# Substitutions in a minibinder against a DUF4258 domain-containing protein

Target, the DUF4258 domain-containing protein: MNHTPIPPNLLNDAYNRIGGLPFKHRGIMINRELIKATMEILNAESNKSLPQNHRNVVWENTPDGLDKRIKESLNTDQRRANIISDVLEEAGIVEIIQVINPKTGRTVKGTKLLQEWTW

Starting minibinder, 69 residues: PPFDFLENFRQAVLKATPGIFSILVMSFIGNAKEEGKRREGIALLREILPKITDPARRAQLEAAIRKLQ

The two are predicted to dock like this:
Amino acid sequence: MNHTPIPPNLLNDAYNRIGGLPFKHRGIMINRELIKATMEILNAESNKSLPQNHRNVVWENTPDGLDKRIKESLNTDQRRANIISDVLEEAGIVEIIQVINPKTGRTVKGTKLLQEWTW
Amino acid sequence: PPFDFLENFRQAVLKATPGIFSILVMSFIGNAKEEGKRREGIALLREILPKITDPARRAQLEAAIRKLQ
């Protein structure tokens, strides 16, 4: 990977913007590990964004997306991409966008890390 | 160790940004119902309410109390 990792001080700023960590929301523990994994995954993309694909229906032939990468990073089967994206959007860290699946042409919900977090 | 949603809310709620405050309150209502701790939840909300000066946040806490009753 040829991207700059998120500096630890900016991760701490994200944790402080959210505040009250950890907490349970919609059955999902919102914690520092989930936030860090999500932000680093998005930061690694050239456009800082990924489709959420938390249902996996859109990606049966290319099963990639934010949800899959979070599961792989945190070694869990728990679906969290939509829930963590909503939390990060409320904290002003990400934007919920529409992205086009290049294999199907369909518009799906995605998550984009805001540019002010790239350093 | 089991997650203590009552203590988590007590520690977090006064520090929350506006968007996160709403999420914390929604989560609190859900946790209180799921764990059968409606009375304890109402008591904590009433303890916190006098510490909140923002009218929108006070309204959200009052609505949460009604939802737990």

The site combined target strand residues Phe23, Lys24, His25 and Met29 with loop residue Pro22 and helical residues Ile18, Val87 and Glu90. The binder met it with Phe3 from a loop, Asn8 and Ala12 from helix 1, and Ile20, Ile23, Leu24 and Ser27 from helix 2.

All structures and outcomes here were computed, and none was confirmed by experiment. Each candidate was compared with its parent, the best design up to that point.

## 1. A12S

With A12S, predicted binding held steady. In helix 1, serine lay against target Gly20 just as alanine had, so the added hydroxyl seemed to be accommodated without benefit. The parent was kept.

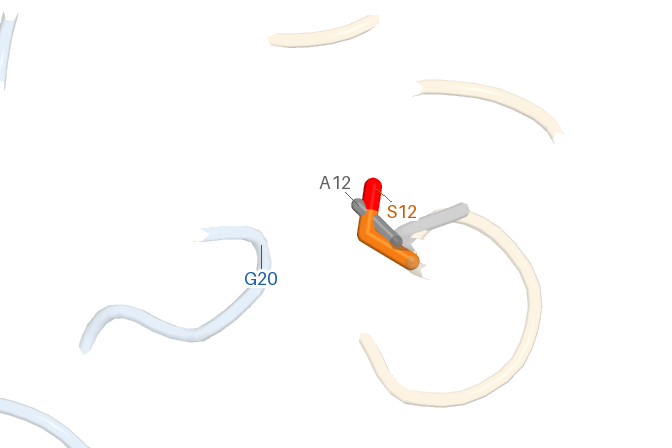
A12S beside target Gly20, with the old side chain gray, the new one orange and target residues blue. Only one of the repeated predictions is pictured each time, with dashes for its possible hydrogen bonds; only those that persist from model to model count as bonds in the text.

## 2. I48M

The I48M candidate retained the parent's predicted affinity. Neither isoleucine nor the more flexible methionine made steady contact with the target from this helix 3 position, which probably explained the indifference. The substitution was not adopted.

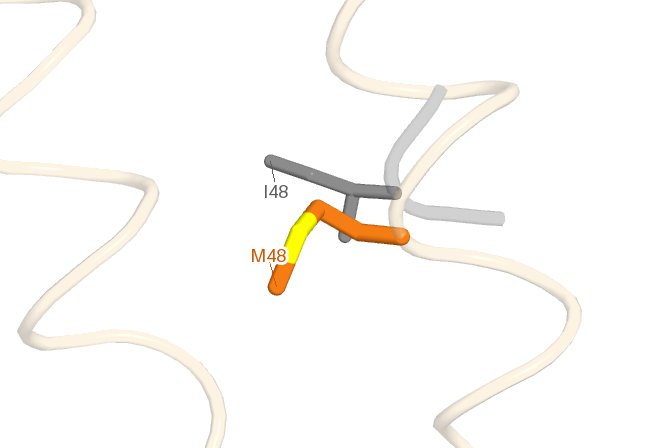
I48M, with no target residue near enough to be drawn.

## 3. F3W/G19Y/L24F

In predicted binding, F3W/G19Y/L24F was severely impaired. In the parent, binder Phe3 had rested on target Pro22, Phe23, Lys24 and Met29, binder Leu24 had met target Phe23, and binder Gly19 had grazed target Glu90. The candidate could not be placed reliably and was dropped. Each substitution added bulk, so crowding was plausible, but none could be singled out.

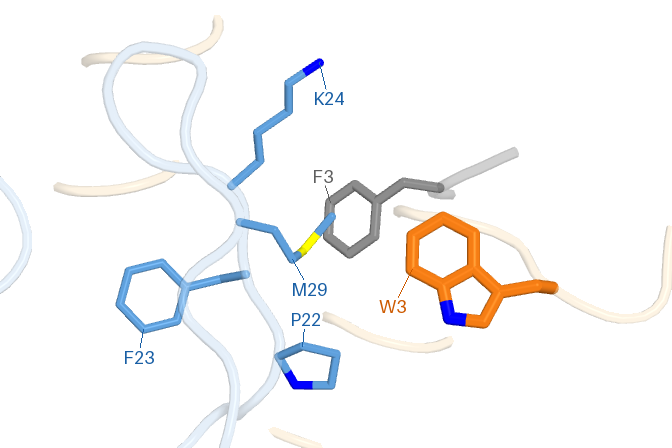
F3W laid onto the parent's pose, with target Pro22, Phe23, Lys24 and Met29.

## 4. N8V/A12Y/N31Y

N8V/A12Y/N31Y loosened the binder's predicted grip. Binder Asn8 had hydrogen-bonded to the backbone of target Pro22, which a valine side chain cannot do. Tyrosines replaced binder Ala12, against target Gly20, and binder Asn31, at the fringe of target Lys24. The resulting pose was uncertain, leaving lost bonding and excess bulk both possible. The parent stayed.

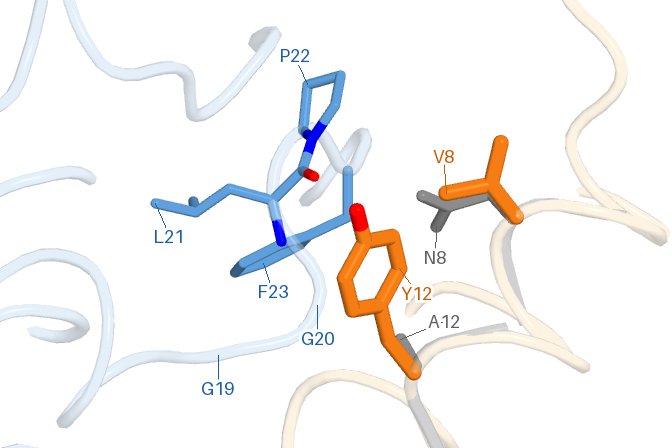
N8V and A12Y overlaid on the parent's pose, with target Gly19 through Phe23.

## 5. I20L

The I20L substitution spared predicted affinity. Leucine kept the helix 2 contact with target Ile18, although binder Ala12 lost touch with target Gly20. This hydrophobic contact apparently tolerated a change in branching. The binder kept Ile20.

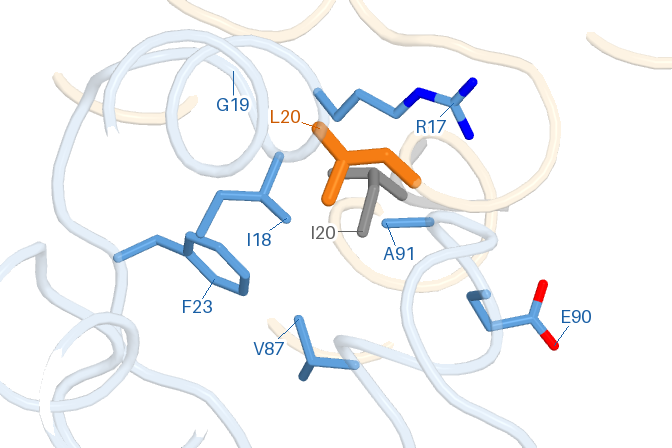
I20L among target Ile18, Phe23, Val87, Glu90 and Ala91.

## 6. I20V/I23N/S27E

The binder with I20V/I23N/S27E was predicted to be far weaker than the parent. Binder Ile20 had touched target Ile18, while binder Ile23 had nestled among target Phe23, His25, Val87 and Glu90. Binder Ser27 had hydrogen-bonded to target His25 and the Lys24 backbone. No dependable pose emerged, and the candidate was discarded. A polar amide in a partly hydrophobic patch, or a long acid replacing serine, could each have been costly.

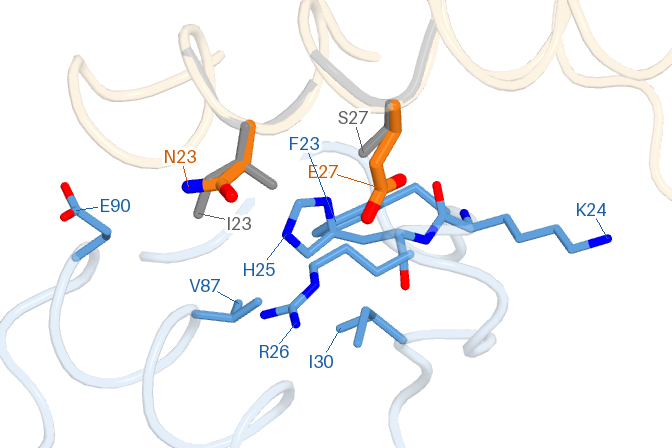
I23N and S27E superposed on the parent's pose, near target Phe23, Lys24, His25, Val87 and Glu90.

## 7. S27P

With S27P, predicted binding weakened. Proline removed the hydroxyl from a binder residue that had hydrogen-bonded to target His25 and the Lys24 backbone. Lacking a backbone NH, it may also have distorted helix 2. The model gave no trustworthy placement to distinguish these explanations, and serine stayed.

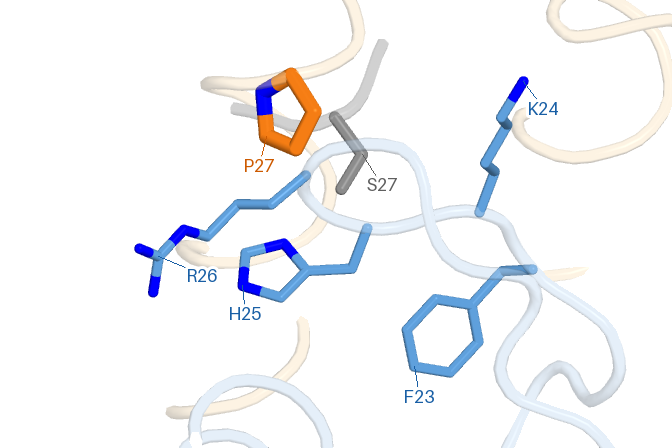
S27P beside target Phe23, Lys24, His25 and Arg26.

## 8. N8L/S27Q/N31W

Predicted affinity for N8L/S27Q/N31W fell far below the parent's. The substitutions replaced binder Asn8 and Ser27, both hydrogen-bonded to target backbone, and put a large indole at binder position 31 near target Lys24. The docking was unresolved and the candidate was rejected. Glutamine can form hydrogen bonds but may have been too long, although its effect was not isolated.

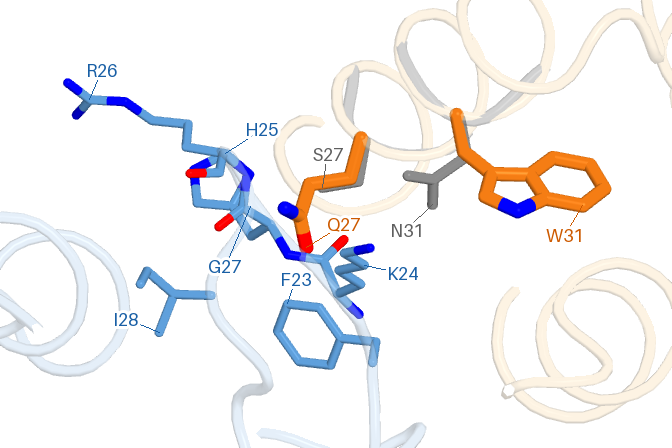
S27Q and N31W laid onto the parent's pose, alongside target Phe23 through Ile28.

## 9. F3Y

In predicted binding, the F3Y candidate was greatly improved. Binder Tyr3 kept the ring's contacts with target Phe23, Lys24 and Met29, gave up Pro22, and added a hydrogen bond to the Lys24 backbone. A strand's exposed backbone offers polar partners, so the new hydroxyl was a likely source of the gain.

Other contacts shifted too. Binder Ile20 reached target Ala91, and binder Glu34 formed a salt bridge with target Lys24. Binder Asn8 left target Phe23, binder Ala12 left target Gly20, and binder Ser27 lost its bond to the target's Lys24 backbone. This candidate became the parent.

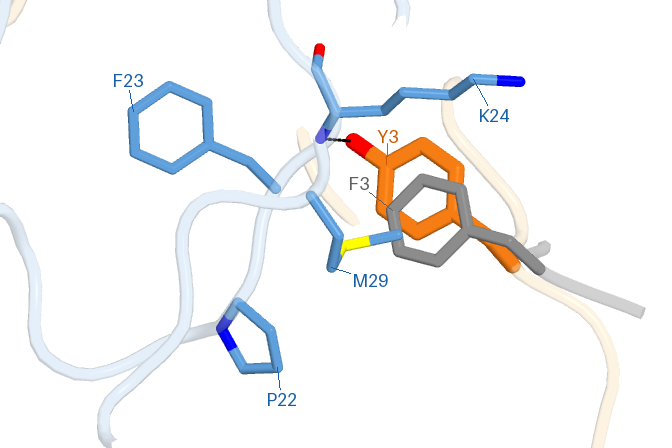
F3Y against target Pro22, Phe23, Lys24 and Met29.

## 10. Y3H/I20A/N31M

Y3H/I20A/N31M sharply loosened the predicted grip. Binder Tyr3 and, in this parent, Asn31 had both hydrogen-bonded to the target's Lys24 backbone, while binder Ile20 had covered target Ile18, Glu90 and Ala91. Histidine has less reach than tyrosine, methionine lacks the amide, and alanine offers little surface. With the pose in doubt, blame could not be divided. The parent was retained.

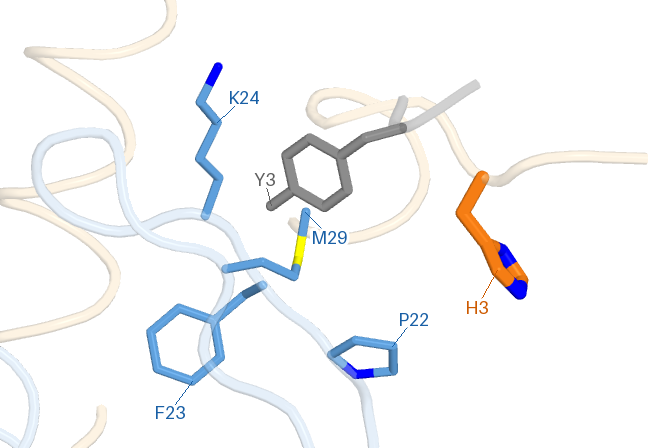
Y3H overlaid on the parent's pose, with target Pro22, Phe23, Lys24 and Met29.

## 11. A12S/M26S/G30D

The A12S/M26S/G30D substitutions boosted predicted affinity. Binder Ser12 touched target Gly19, whereas Ala12 in this parent had no steady partner. In helix 2, Ser26 gave up methionine's contact with target His25, and Asp30, like the glycine before it, made no lasting contact.

These contacts did not clearly explain the gain, and A12S alone had been neutral in the starting design. All three substitutions were carried into the new parent, with none individually credited.

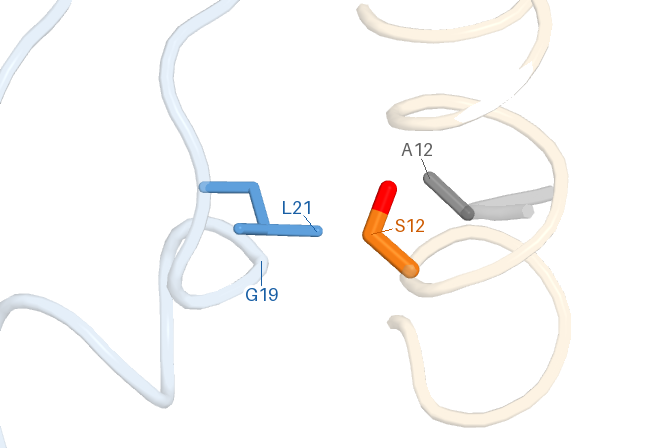
A12S near target Gly19 and Leu21.

## 12. Q11N

The binder with Q11N was predicted to be much weaker than the parent. Gln11 in helix 1 had lain against target Leu21, and asparagine, one methylene shorter, did not hold that contact. Binder Asn8 also lost target Leu21, and binder Ser12 lost target Gly19. A new hydrogen bond from Asn8 to the target's Gly20 backbone did not compensate. Glutamine's length appeared to help seat the helix on this loop, and it was kept.

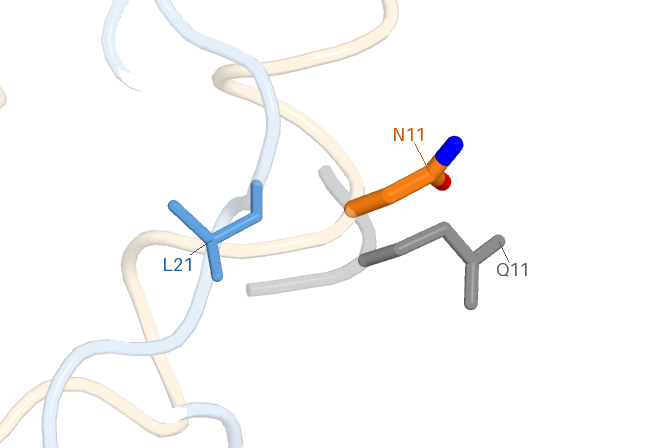
Q11N beside target Leu21.

## 13. Y3D/I23T/N31W

With Y3D/I23T/N31W, predicted binding weakened drastically. Aspartate removed the binder's ring from target Phe23, Lys24 and Met29. Threonine offered less hydrophobic surface to target Phe23 and Val87, and tryptophan replaced the amide bonded to the target's Lys24 backbone. Any of these could have contributed, and no reliable complex was obtained. The parent stood.

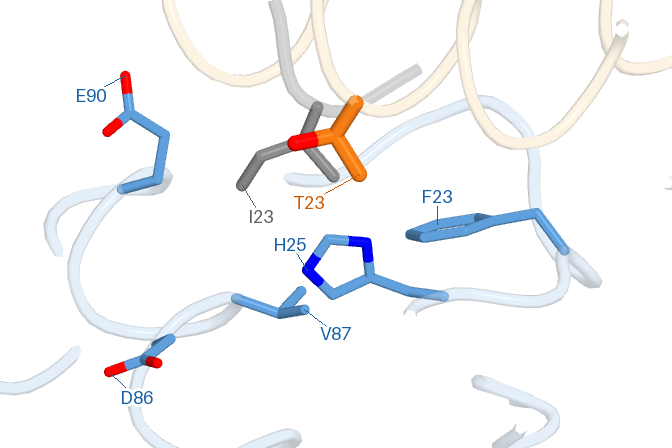
I23T with target Phe23, His25, Asp86, Val87 and Glu90.

## 14. E34N

The E34N candidate retained the parent's predicted affinity. Binder Glu34 only brushed target Lys24 in this parent, and asparagine had no steady partner. The charge therefore seemed dispensable here, despite the salt bridge seen earlier. Glu34 remained.

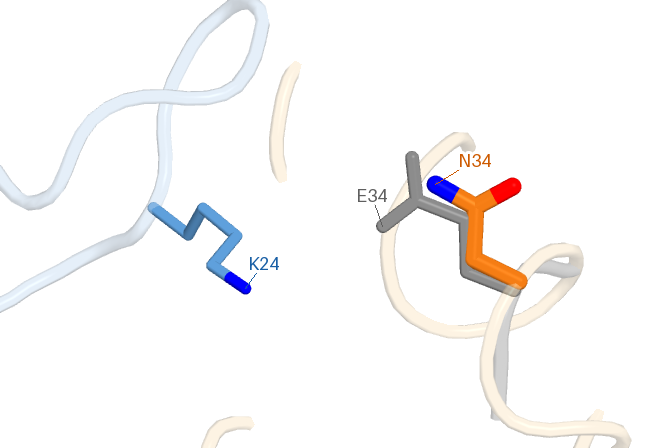
E34N near target Lys24.

## 15. S27F

In predicted binding, S27F was heavily impaired. Binder Ser27 had sat against target His25 and hydrogen-bonded to it. Phenylalanine could not supply that side-chain bond and probably crowded the strand, though its placement was uncertain. Together with the proline result, this suggested a need for a small polar residue. The substitution was dropped.

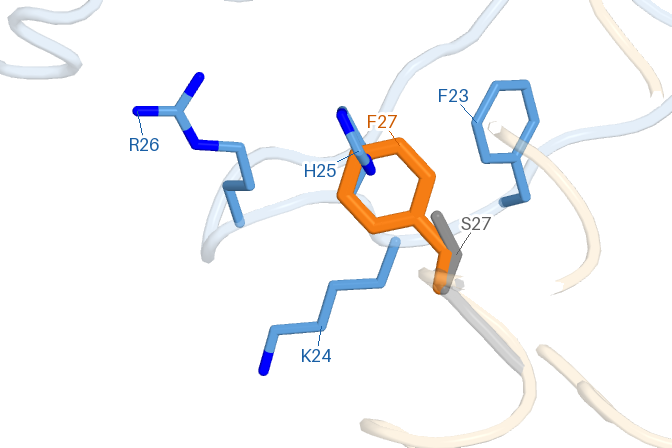
S27F superposed on the parent's pose, beside target Phe23, Lys24, His25 and Arg26.

## 16. K15L/G19S/I23T

K15L/G19S/I23T greatly loosened the predicted grip. Binder Lys15 had only skimmed target Gly19, and binder Gly19 had only skimmed target Glu90. Binder Ile23 had been well embedded among target Phe23, His25, Val87 and Glu90, making its replacement the leading suspect. However, I23T was never tried alone, and this candidate had no well-defined pose. The parent was unchanged.

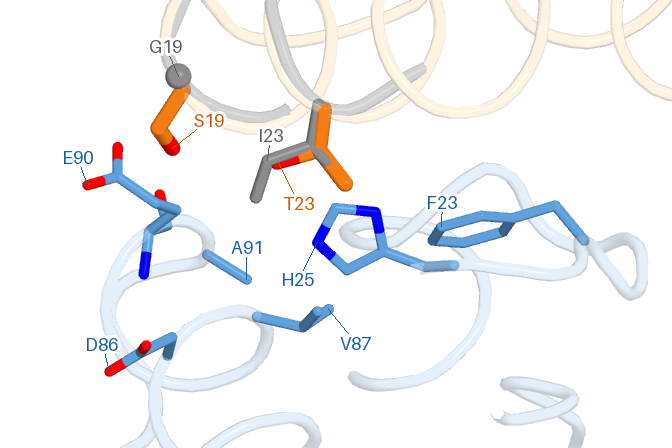
I23T and G19S laid onto the parent's pose, with target Phe23, His25, Val87, Glu90 and Ala91.

## 17. S12T

The S12T substitution left predicted affinity about level. Binder Thr12 kept the contact with target Gly19 and also reached Leu21. There seemed to be room for a methyl group but little reward for it, so Ser12 stayed.

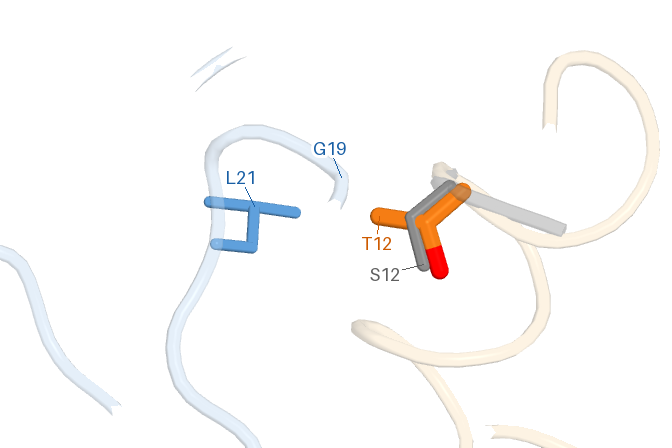
S12T next to target Gly19 and Leu21.

## 18. I20V

The binder with I20V was predicted to be comparable to the parent. Valine preserved the contacts with target Ile18, Glu90 and Ala91. Binder Ser12 gained target Leu21, and binder Thr17 met target Arg17, forming a backbone-to-backbone hydrogen bond. The extra contacts brought no clear advantage, and the substitution was not adopted.

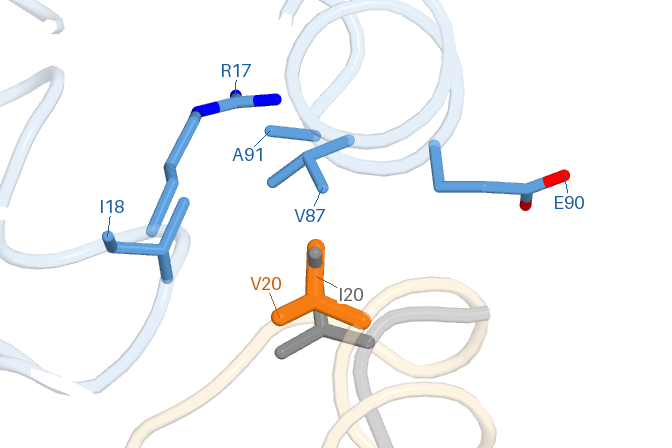
I20V among target Arg17, Ile18, Val87, Glu90 and Ala91.

## The final design and what the target wants

The best design was candidate 11, carrying F3Y/A12S/M26S/G30D. Its interface was confidently modelled, and its predicted binding was far better than that of the starting design.

Final sequence: PPYDFLENFRQSVLKATPGIFSILVSSFIDNAKEEGKRREGIALLREILPKITDPARRAQLEAAIRKLQ

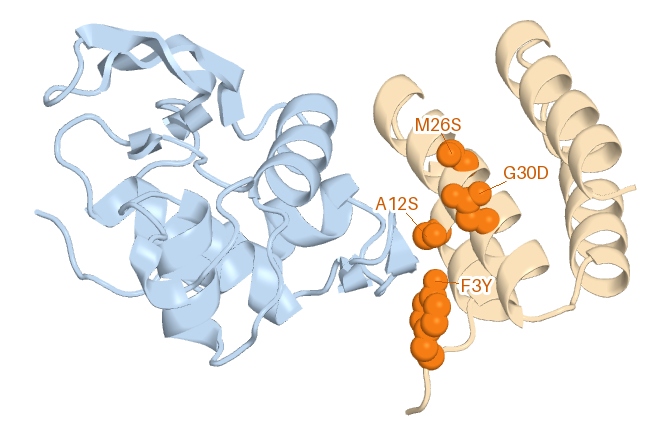
The final complex, with the target pale blue, the binder pale orange and side chains that differ from the start as orange spheres.

Along the target's strand residues, the predictions favored packing combined with hydrogen bonding. Tyrosine at binder position 3 gave the clearest gain, covering target Phe23, Lys24 and Met29 while bonding to the Lys24 backbone. Binder Asn31 bonded to that same backbone, and the small, polar Ser27 suited target His25.

At the target loop, they favored the reach of binder Gln11 toward Leu21, with Asn8 bonded to the backbone of target Pro22. Small residues fitted binder position 12. On helix 2, position 20 accepted isoleucine, leucine or valine against target Ile18, while binder Ile23 and Leu24 supplied hydrophobic contact with target Phe23. Support for binder Asn8, Ile23, Leu24 and Asn31 came only from contacts and combined substitutions.

The predictions argued against shortening Gln11, placing proline or phenylalanine at position 27, and introducing several bulky side chains at once. Making position 23 polar also looked risky, while the substitutions at positions 34 and 48 made little difference.